Interviewer: The target is a NifU-like N terminal domain-containing protein from Halomonas, with this sequence: MTRPEALTRTLRLPDCLERGLRTRRAPPLPHLGEWVEMPQGLRARFSVAIRDDALADVRFEATPCATLVAYCQALAEHETERPLHATPGLDAKGLANLLHGVPPIRQGRAILAVAALRAALKMTTKEPSP

The starting binder is this nanobody: QLQLVETGGGLVKPGGSLRLSCVVSGFSISNYAMAWVRQAPGKELEWVSTIDVEDMLLYYEDSVRGRFTISTDNAKNTLYLQMSSLKPEDTAVYYCARANPEHPRNIGLFGPWGQGTQVTVSS

Modelled complex:
Amino acid sequence: MTRPEALTRTLRLPDCLERGLRTRRAPPLPHLGEWVEMPQGLRARFSVAIRDDALADVRFEATPCATLVAYCQALAEHETERPLHATPGLDAKGLANLLHGVPPIRQGRAILAVAALRAALKMTTKEPSP
Amino acid sequence: QLQLVETGGGLVKPGGSLRLSCVVSGFSISNYAMAWVRQAPGKELEWVSTIDVEDMLLYYEDSVRGRFTISTDNAKNTLYLQMSSLKPEDTAVYYCARANPEHPRNIGLFGPWGQGTQVTVSS
């Protein structure tokens, strides 16, 4: 882990939420994933930019729920600069373990964040429709 | 014996609503992903929506997002599609199928399938 946020070992919900709420409504990056949703109106999507076979930038849009924004932000920070094919991406259990301060009943929202990033990553290969 | 049976289709005016049901026997939908796929007259199969029932993840084709809601009742082993704000272009036979959670919109990986139910949206 070479990024500053990853060097701390512990990411806390309020810190990730604060950074995530400051994320600009910038235009989507070139590889825009589909919206992925859960019941009760929770949804997220990611977009990514690729450079030198690594994630150069990772952005998201999400329902303004504190837990979901915090997970999406923690995931974006963890995945930025990751070599796409040389290292595995973070899974939902890894994301839930990385971000502290989330009540167990809400930790399932890590599944949504990871699924939405994976949907964006599939766009980097231009998978054909069935 | 795996069996999926769709019901709830019919004739409805533009702007109207319908709820489709898919009753499943032979496997528990709570362990799988389930999908709706439609086929309009003279066209190929078109993926509509998928629910990963185990992880509660929902996926929608862009033209139905905000108008259709996929859901399940796991106790009744039943998949639903609540359709609202219906348009003539939604006219099709609607099929339910077991989907692949790793590839939620890839129809080629779906199965088993139901027999379909006709939805007609016309003035």

Designer: All structures and outcomes here are computed predictions, not measurements, and real binding may differ.

Interviewer: With each chain numbered sequentially, do the binder mutations M56R, L57Y and N106Y together leave affinity intact?

Designer: No, predicted affinity drops, so the starting design remains the baseline. In the binder's CDR2 loop, Met56 rests against the target's Pro39, and Leu57 sits in a hydrophobic patch formed by the target's Val36, Met38, Ile111, Leu112 and Ala115. Asn106, in CDR3, only grazes the target's Pro130. The variant cannot be placed reliably on the target, so its contacts are unknown. A charge at 56 or a bulky ring at 57 may suit that nonpolar surface poorly, but no single mutation can be blamed.

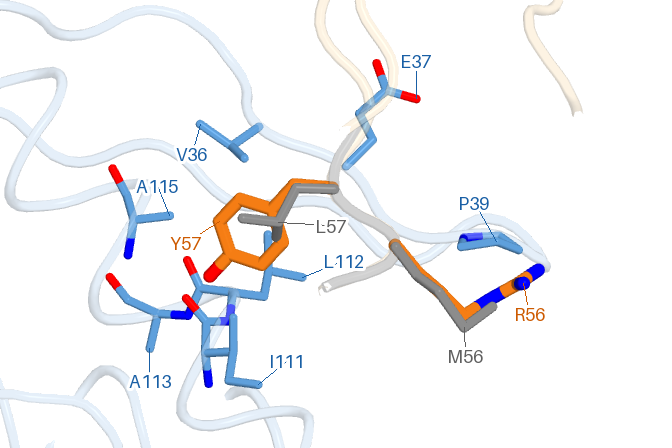
L57Y and M56R are laid onto the earlier design's pose near target Val36, Pro39, Ile111, Leu112 and Ala115, with old side chains gray, new ones orange and target residues blue. Throughout, dashed lines are the polar contacts of just the one model drawn; the text goes by what most predictions agree on, which may be fewer bonds.

Interviewer: What verdict would you give H103Y for binding the target?

Designer: Very favourable; predicted binding rises sharply, and this becomes the baseline. His103 in CDR3 hardly reaches the target's Lys122, whereas tyrosine lies against that helix residue and against Glu127 and Pro128 in the target's tail. The binder's Asn106 also gains a hydrogen bond to the backbone of Pro128. Aromatic rings pair well with proline and with the hydrocarbon stem of lysine, so the larger ring plausibly bridges helix and tail.

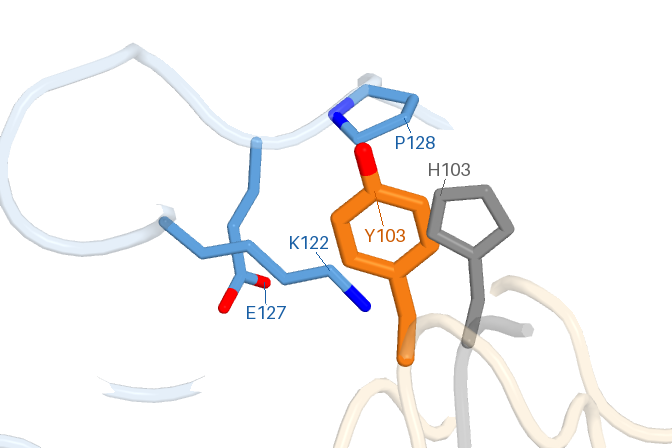
H103Y is shown with target Lys122, Glu127 and Pro128.

Interviewer: Were the binder to carry E102D, how would it fare relative to the baseline?

Designer: It is predicted to do worse, so Glu102 stays. Either residue at this CDR3 position hydrogen bonds through its backbone to the target's Lys122, so the contacts don't explain the loss. Aspartate is one carbon shorter and might hold its charge less favourably near the lysine, but that is conjecture.

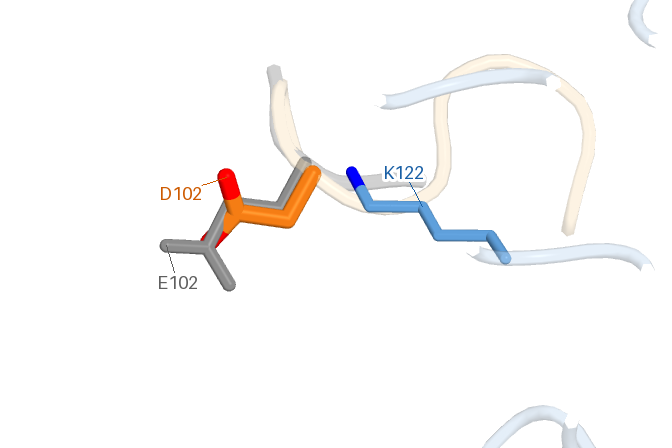
E102D is shown beside target Lys122.

Interviewer: Will the target be bound less tightly after D52N, Y103E and N106D?

Designer: Yes, far less tightly in the prediction, and the baseline stands. Asp52 in CDR2 has no consistent target contact. The binder's Tyr103, though, lies against the target's Lys122, Glu127 and Pro128, and Asn106 hydrogen bonds to Glu127 and the Pro128 backbone. No dependable arrangement emerges for the variant. Removing the ring while adding negative charges near Glu127 is a likely cause, although the mutations' effects cannot be separated.

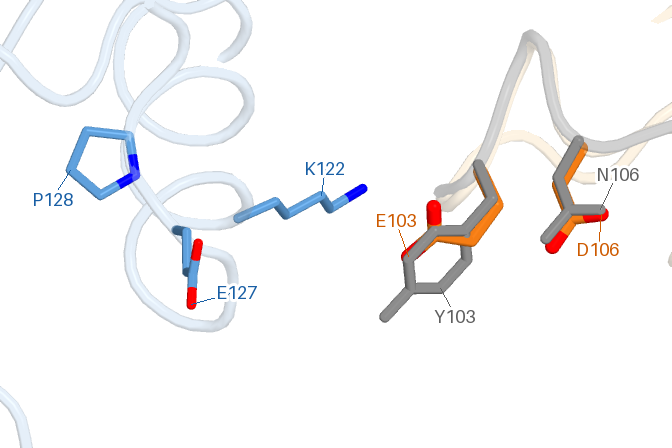
Y103E and N106D are shown with target Lys122, Glu127 and Pro128.

Interviewer: Does G108F give the target a stronger partner than the baseline?

Designer: No, a weaker one is expected, and it is not kept. Gly108 in CDR3 just brushes the target's last residue, Pro130, and phenylalanine makes fuller contact with it. That added contact doesn't account for a decline. Perhaps a rigid hydrophobic ring costs more than it gains beside the end of the target's chain.

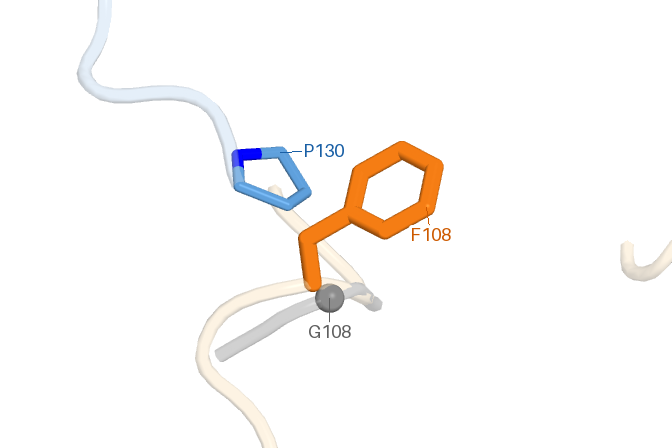
G108F is shown beside target Pro130.

Interviewer: Does Y103G leave the binder's affinity intact?

Designer: No, computed affinity falls steeply, so Tyr103 stays. With no side chain, glycine gives up the ring's contacts with the target's Lys122, Glu127 and Pro128. The binder's Asn106 also loses its hydrogen bond to the Pro128 backbone. That bond arrives with tyrosine and leaves with it, which suggests the ring helps hold the target's tail where a neighbouring residue can reach it.

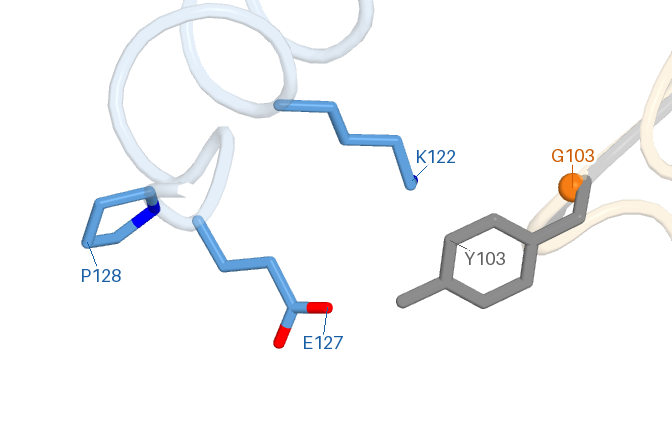
Y103G is shown with target Lys122, Glu127 and Pro128.

Interviewer: What is your verdict on G108R?

Designer: Favourable; modelled binding goes up, and G108R joins H103Y in the baseline. Arginine settles against the target's Pro130, which glycine only skims, and the binder's Leu109 now meets that proline too. Phenylalanine also reaches Pro130 yet fares worse, so filling the space is evidently not enough. Arginine's flexibility, its positive charge near the acidic end of the target, or the added Leu109 contact could make the difference.

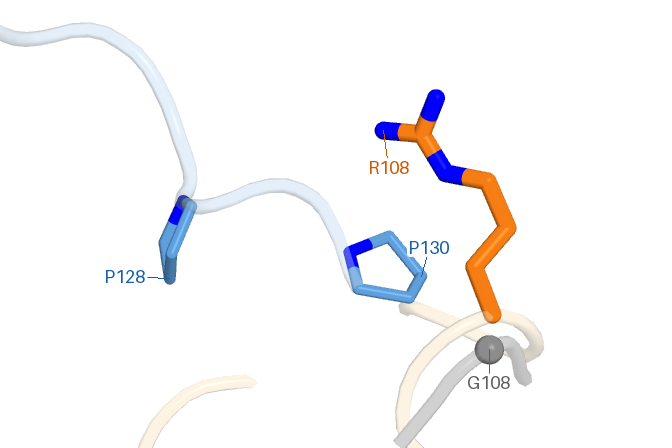
G108R is shown with target Pro128 and Pro130.

Interviewer: How would a binder carrying Y59F, R108Y and L109W fare against the baseline?

Designer: Far worse, by the prediction, so none is carried forward. In the baseline, Tyr59 of CDR2 leans on the target's Glu34 and Val36, while Arg108 and Leu109 of CDR3 meet its Pro130. The variant loses the hydroxyl at 59, puts large rings at 108 and 109, and has no trustworthy placement. Crowding near Pro130 would fit the G108F result, but the missing hydroxyl may matter too.

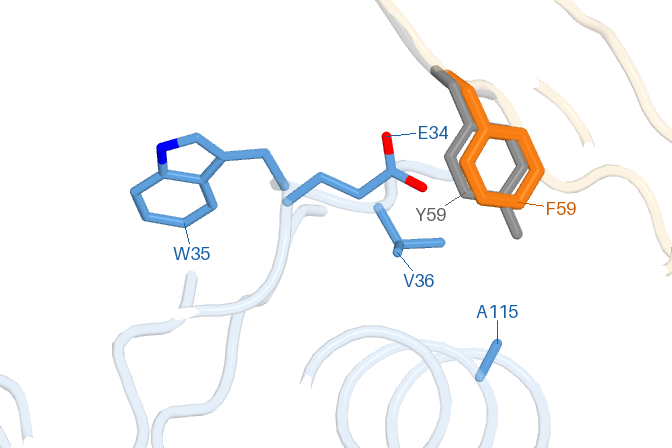
Y59F is shown with target Glu34, Trp35, Val36 and Ala115.

Interviewer: Will the target be held less tightly after L58I, Y59M and R105K?

Designer: Yes, a much looser hold is predicted, and the baseline is unchanged. The binder's Leu58 makes a backbone-to-backbone hydrogen bond with Glu37 in a target strand, and lies along Glu37, Met38 and Pro39. Tyr59 covers the target's Glu34 and Val36, and Arg105 in CDR3 forms a salt bridge with Glu34. How the variant would sit is uncertain. Isoleucine branches closer to the backbone and methionine lacks a flat ring, so the fit along the strand may suffer, though lysine could also contribute.

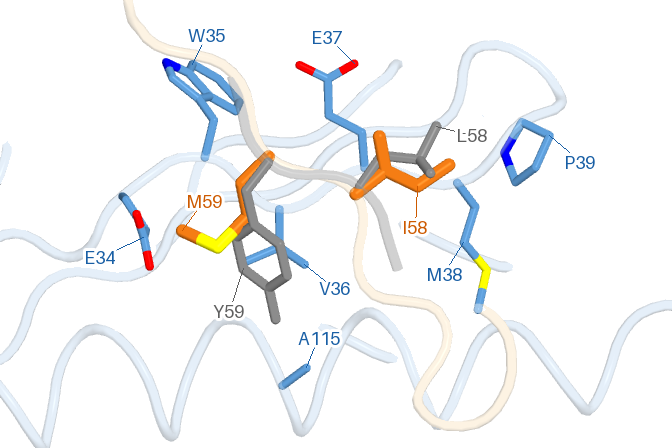
L58I and Y59M are laid onto the earlier design's pose beside target Glu34 through Pro39 and Ala115.

Interviewer: With Arg108 now in the binder, does E102D give the target a stronger partner?

Designer: No, again a weaker one is predicted, and Glu102 remains. The backbone hydrogen bond to the target's Lys122 is present before and after, so the contacts still offer no explanation. The same result on two baselines does suggest that glutamate's extra reach matters.

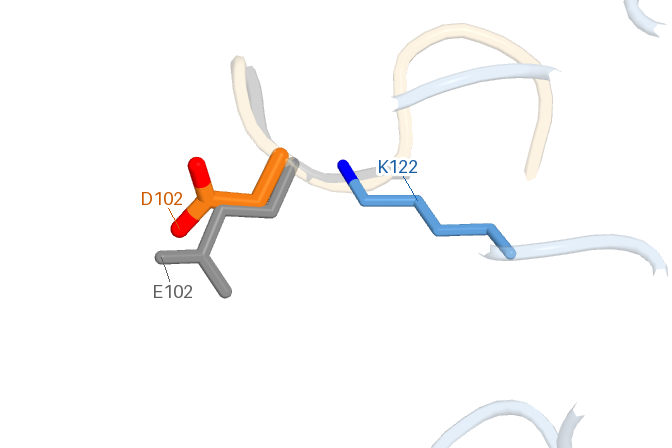
E102D is shown next to target Lys122.

Interviewer: Does S28P leave affinity intact?

Designer: Yes, predicted affinity is about the same, and the baseline keeps serine. Position 28 is in CDR1, where neither residue makes lasting contact with the target. Proline restricts the backbone, and this loop appears to tolerate that.

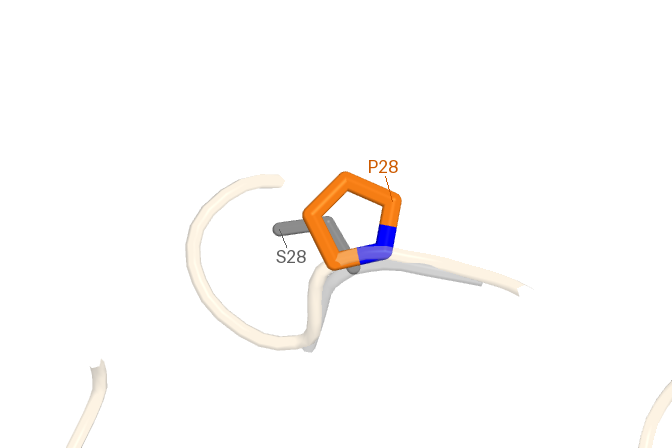
S28P is shown with no target residue close enough to be drawn.

Interviewer: What verdict would you give S28P combined with E54P and D55Y?

Designer: Favourable; binding is expected to rise, and all three enter the baseline. Position 28, like 54 in CDR2, has no stable target contact before or after. At 55, both aspartate and tyrosine touch the target's Ile111, but an aromatic ring is a more natural partner for that hydrophobic helix residue. Pro54 might also stiffen the loop, and shedding negative charge might help. S28P alone is neutral, which points toward the CDR2 pair without separating them.

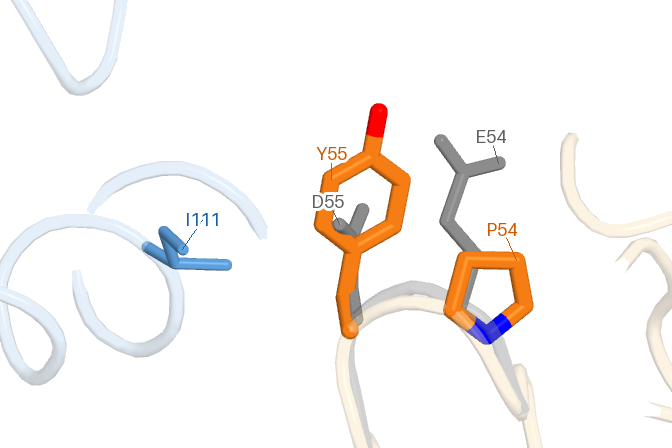
D55Y and E54P are shown with target Ile111.

Interviewer: Were the binder to carry Y55F, how would it compare?

Designer: It is predicted to be on par with the baseline, which keeps Tyr55. Both rings rest on the target's Ile111, so the hydroxyl seems dispensable.

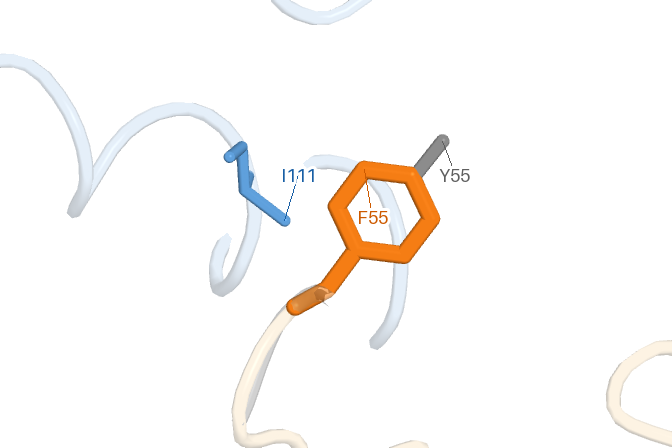
Y55F is shown beside target Ile111.

Interviewer: Will the target be bound less tightly after Y55V, Y59L and R108Y?

Designer: Yes, modelled binding is far weaker, and the variant is set aside. The baseline has Tyr55 on the target's Ile111, Tyr59 on its Glu34 and Val36, and Arg108 on its Pro130. The variant finds no convincing position. Smaller aliphatic side chains may cover less surface at 55 and 59, and tyrosine at 108 may share phenylalanine's drawback, but their shares of the loss are unknown.

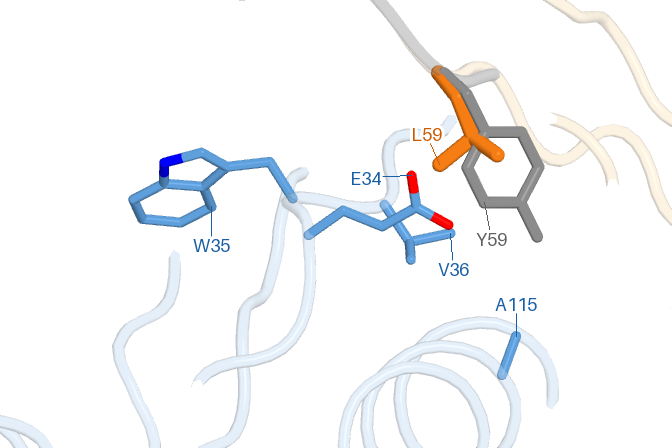
Y59L is laid onto the earlier design's pose near target Glu34, Trp35, Val36 and Ala115.

Interviewer: Does R105K give the target a stronger partner than the baseline?

Designer: No, an equivalent one is predicted, so Arg105 stays. Lysine still touches the target's Glu34 but does not form arginine's salt bridge, so that bridge appears inessential. This also hints that the earlier loss with L58I, Y59M and R105K owes more to the CDR2 mutations, although the baseline differs.

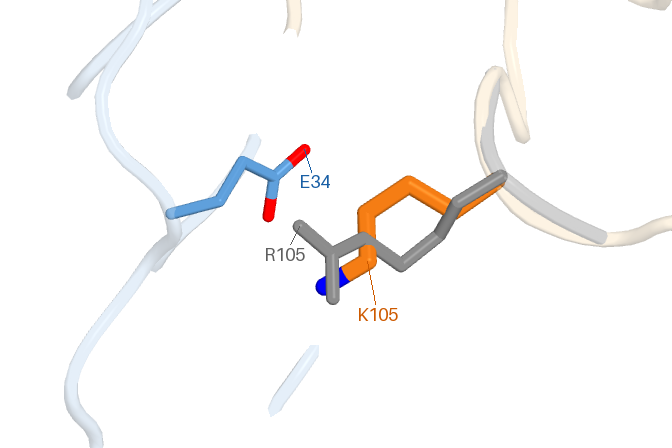
R105K is shown beside target Glu34.

Interviewer: Which design is best overall?

Designer: The one carrying S28P, E54P, D55Y, H103Y and G108R. It is predicted to bind far better than the start, and its interface is modelled with confidence. Its sequence is: QLQLVETGGGLVKPGGSLRLSCVVSGFPISNYAMAWVRQAPGKELEWVSTIDVPYMLLYYEDSVRGRFTISTDNAKNTLYLQMSSLKPEDTAVYYCARANPEYPRNIRLFGPWGQGTQVTVSS

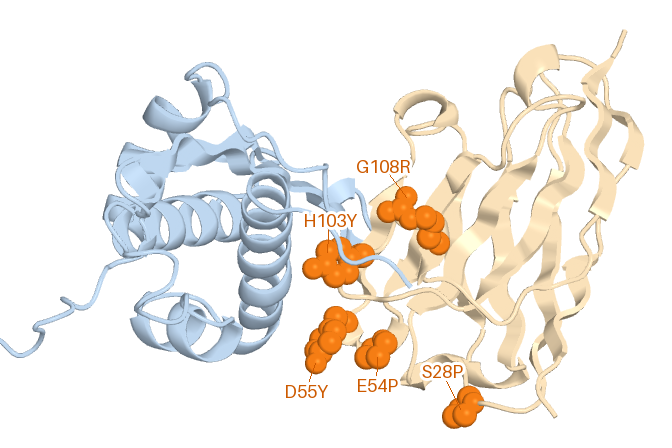
The whole final complex is shown with the target pale blue, the binder pale orange and the side chains that differ from the start as orange spheres.

Interviewer: What does this target want from a binder?

Designer: The predictions favour a largely hydrophobic CDR2 against the target's strand and helix. That means tyrosine or phenylalanine at 55 on Ile111, Met56 on Pro39, Leu57 in the nonpolar patch, Leu58 paired with the backbone of Glu37, and Tyr59 over Glu34 and Val36. Positions 56 to 59 change only in combinations, so their individual needs are less certain. The binder's framework adds Tyr60 against the target's Glu37 and a salt bridge to it from Arg65, neither tested by mutation.

In CDR3, they favour Tyr103 most clearly, spanning the target's Lys122 and tail. Around it belong Glu102, which forms a salt bridge with Lys122 in the final design, Asn106 hydrogen bonding to the target's Glu127, arginine or lysine at 105 by its Glu34, and Arg108 with Leu109 on its Pro130. They disfavour shortening Glu102, stripping the ring from 103 and placing phenylalanine at 108. On the weaker evidence of combined mutations, they also argue against acidic residues at 103 and 106, and against disturbing binder positions 56 to 59.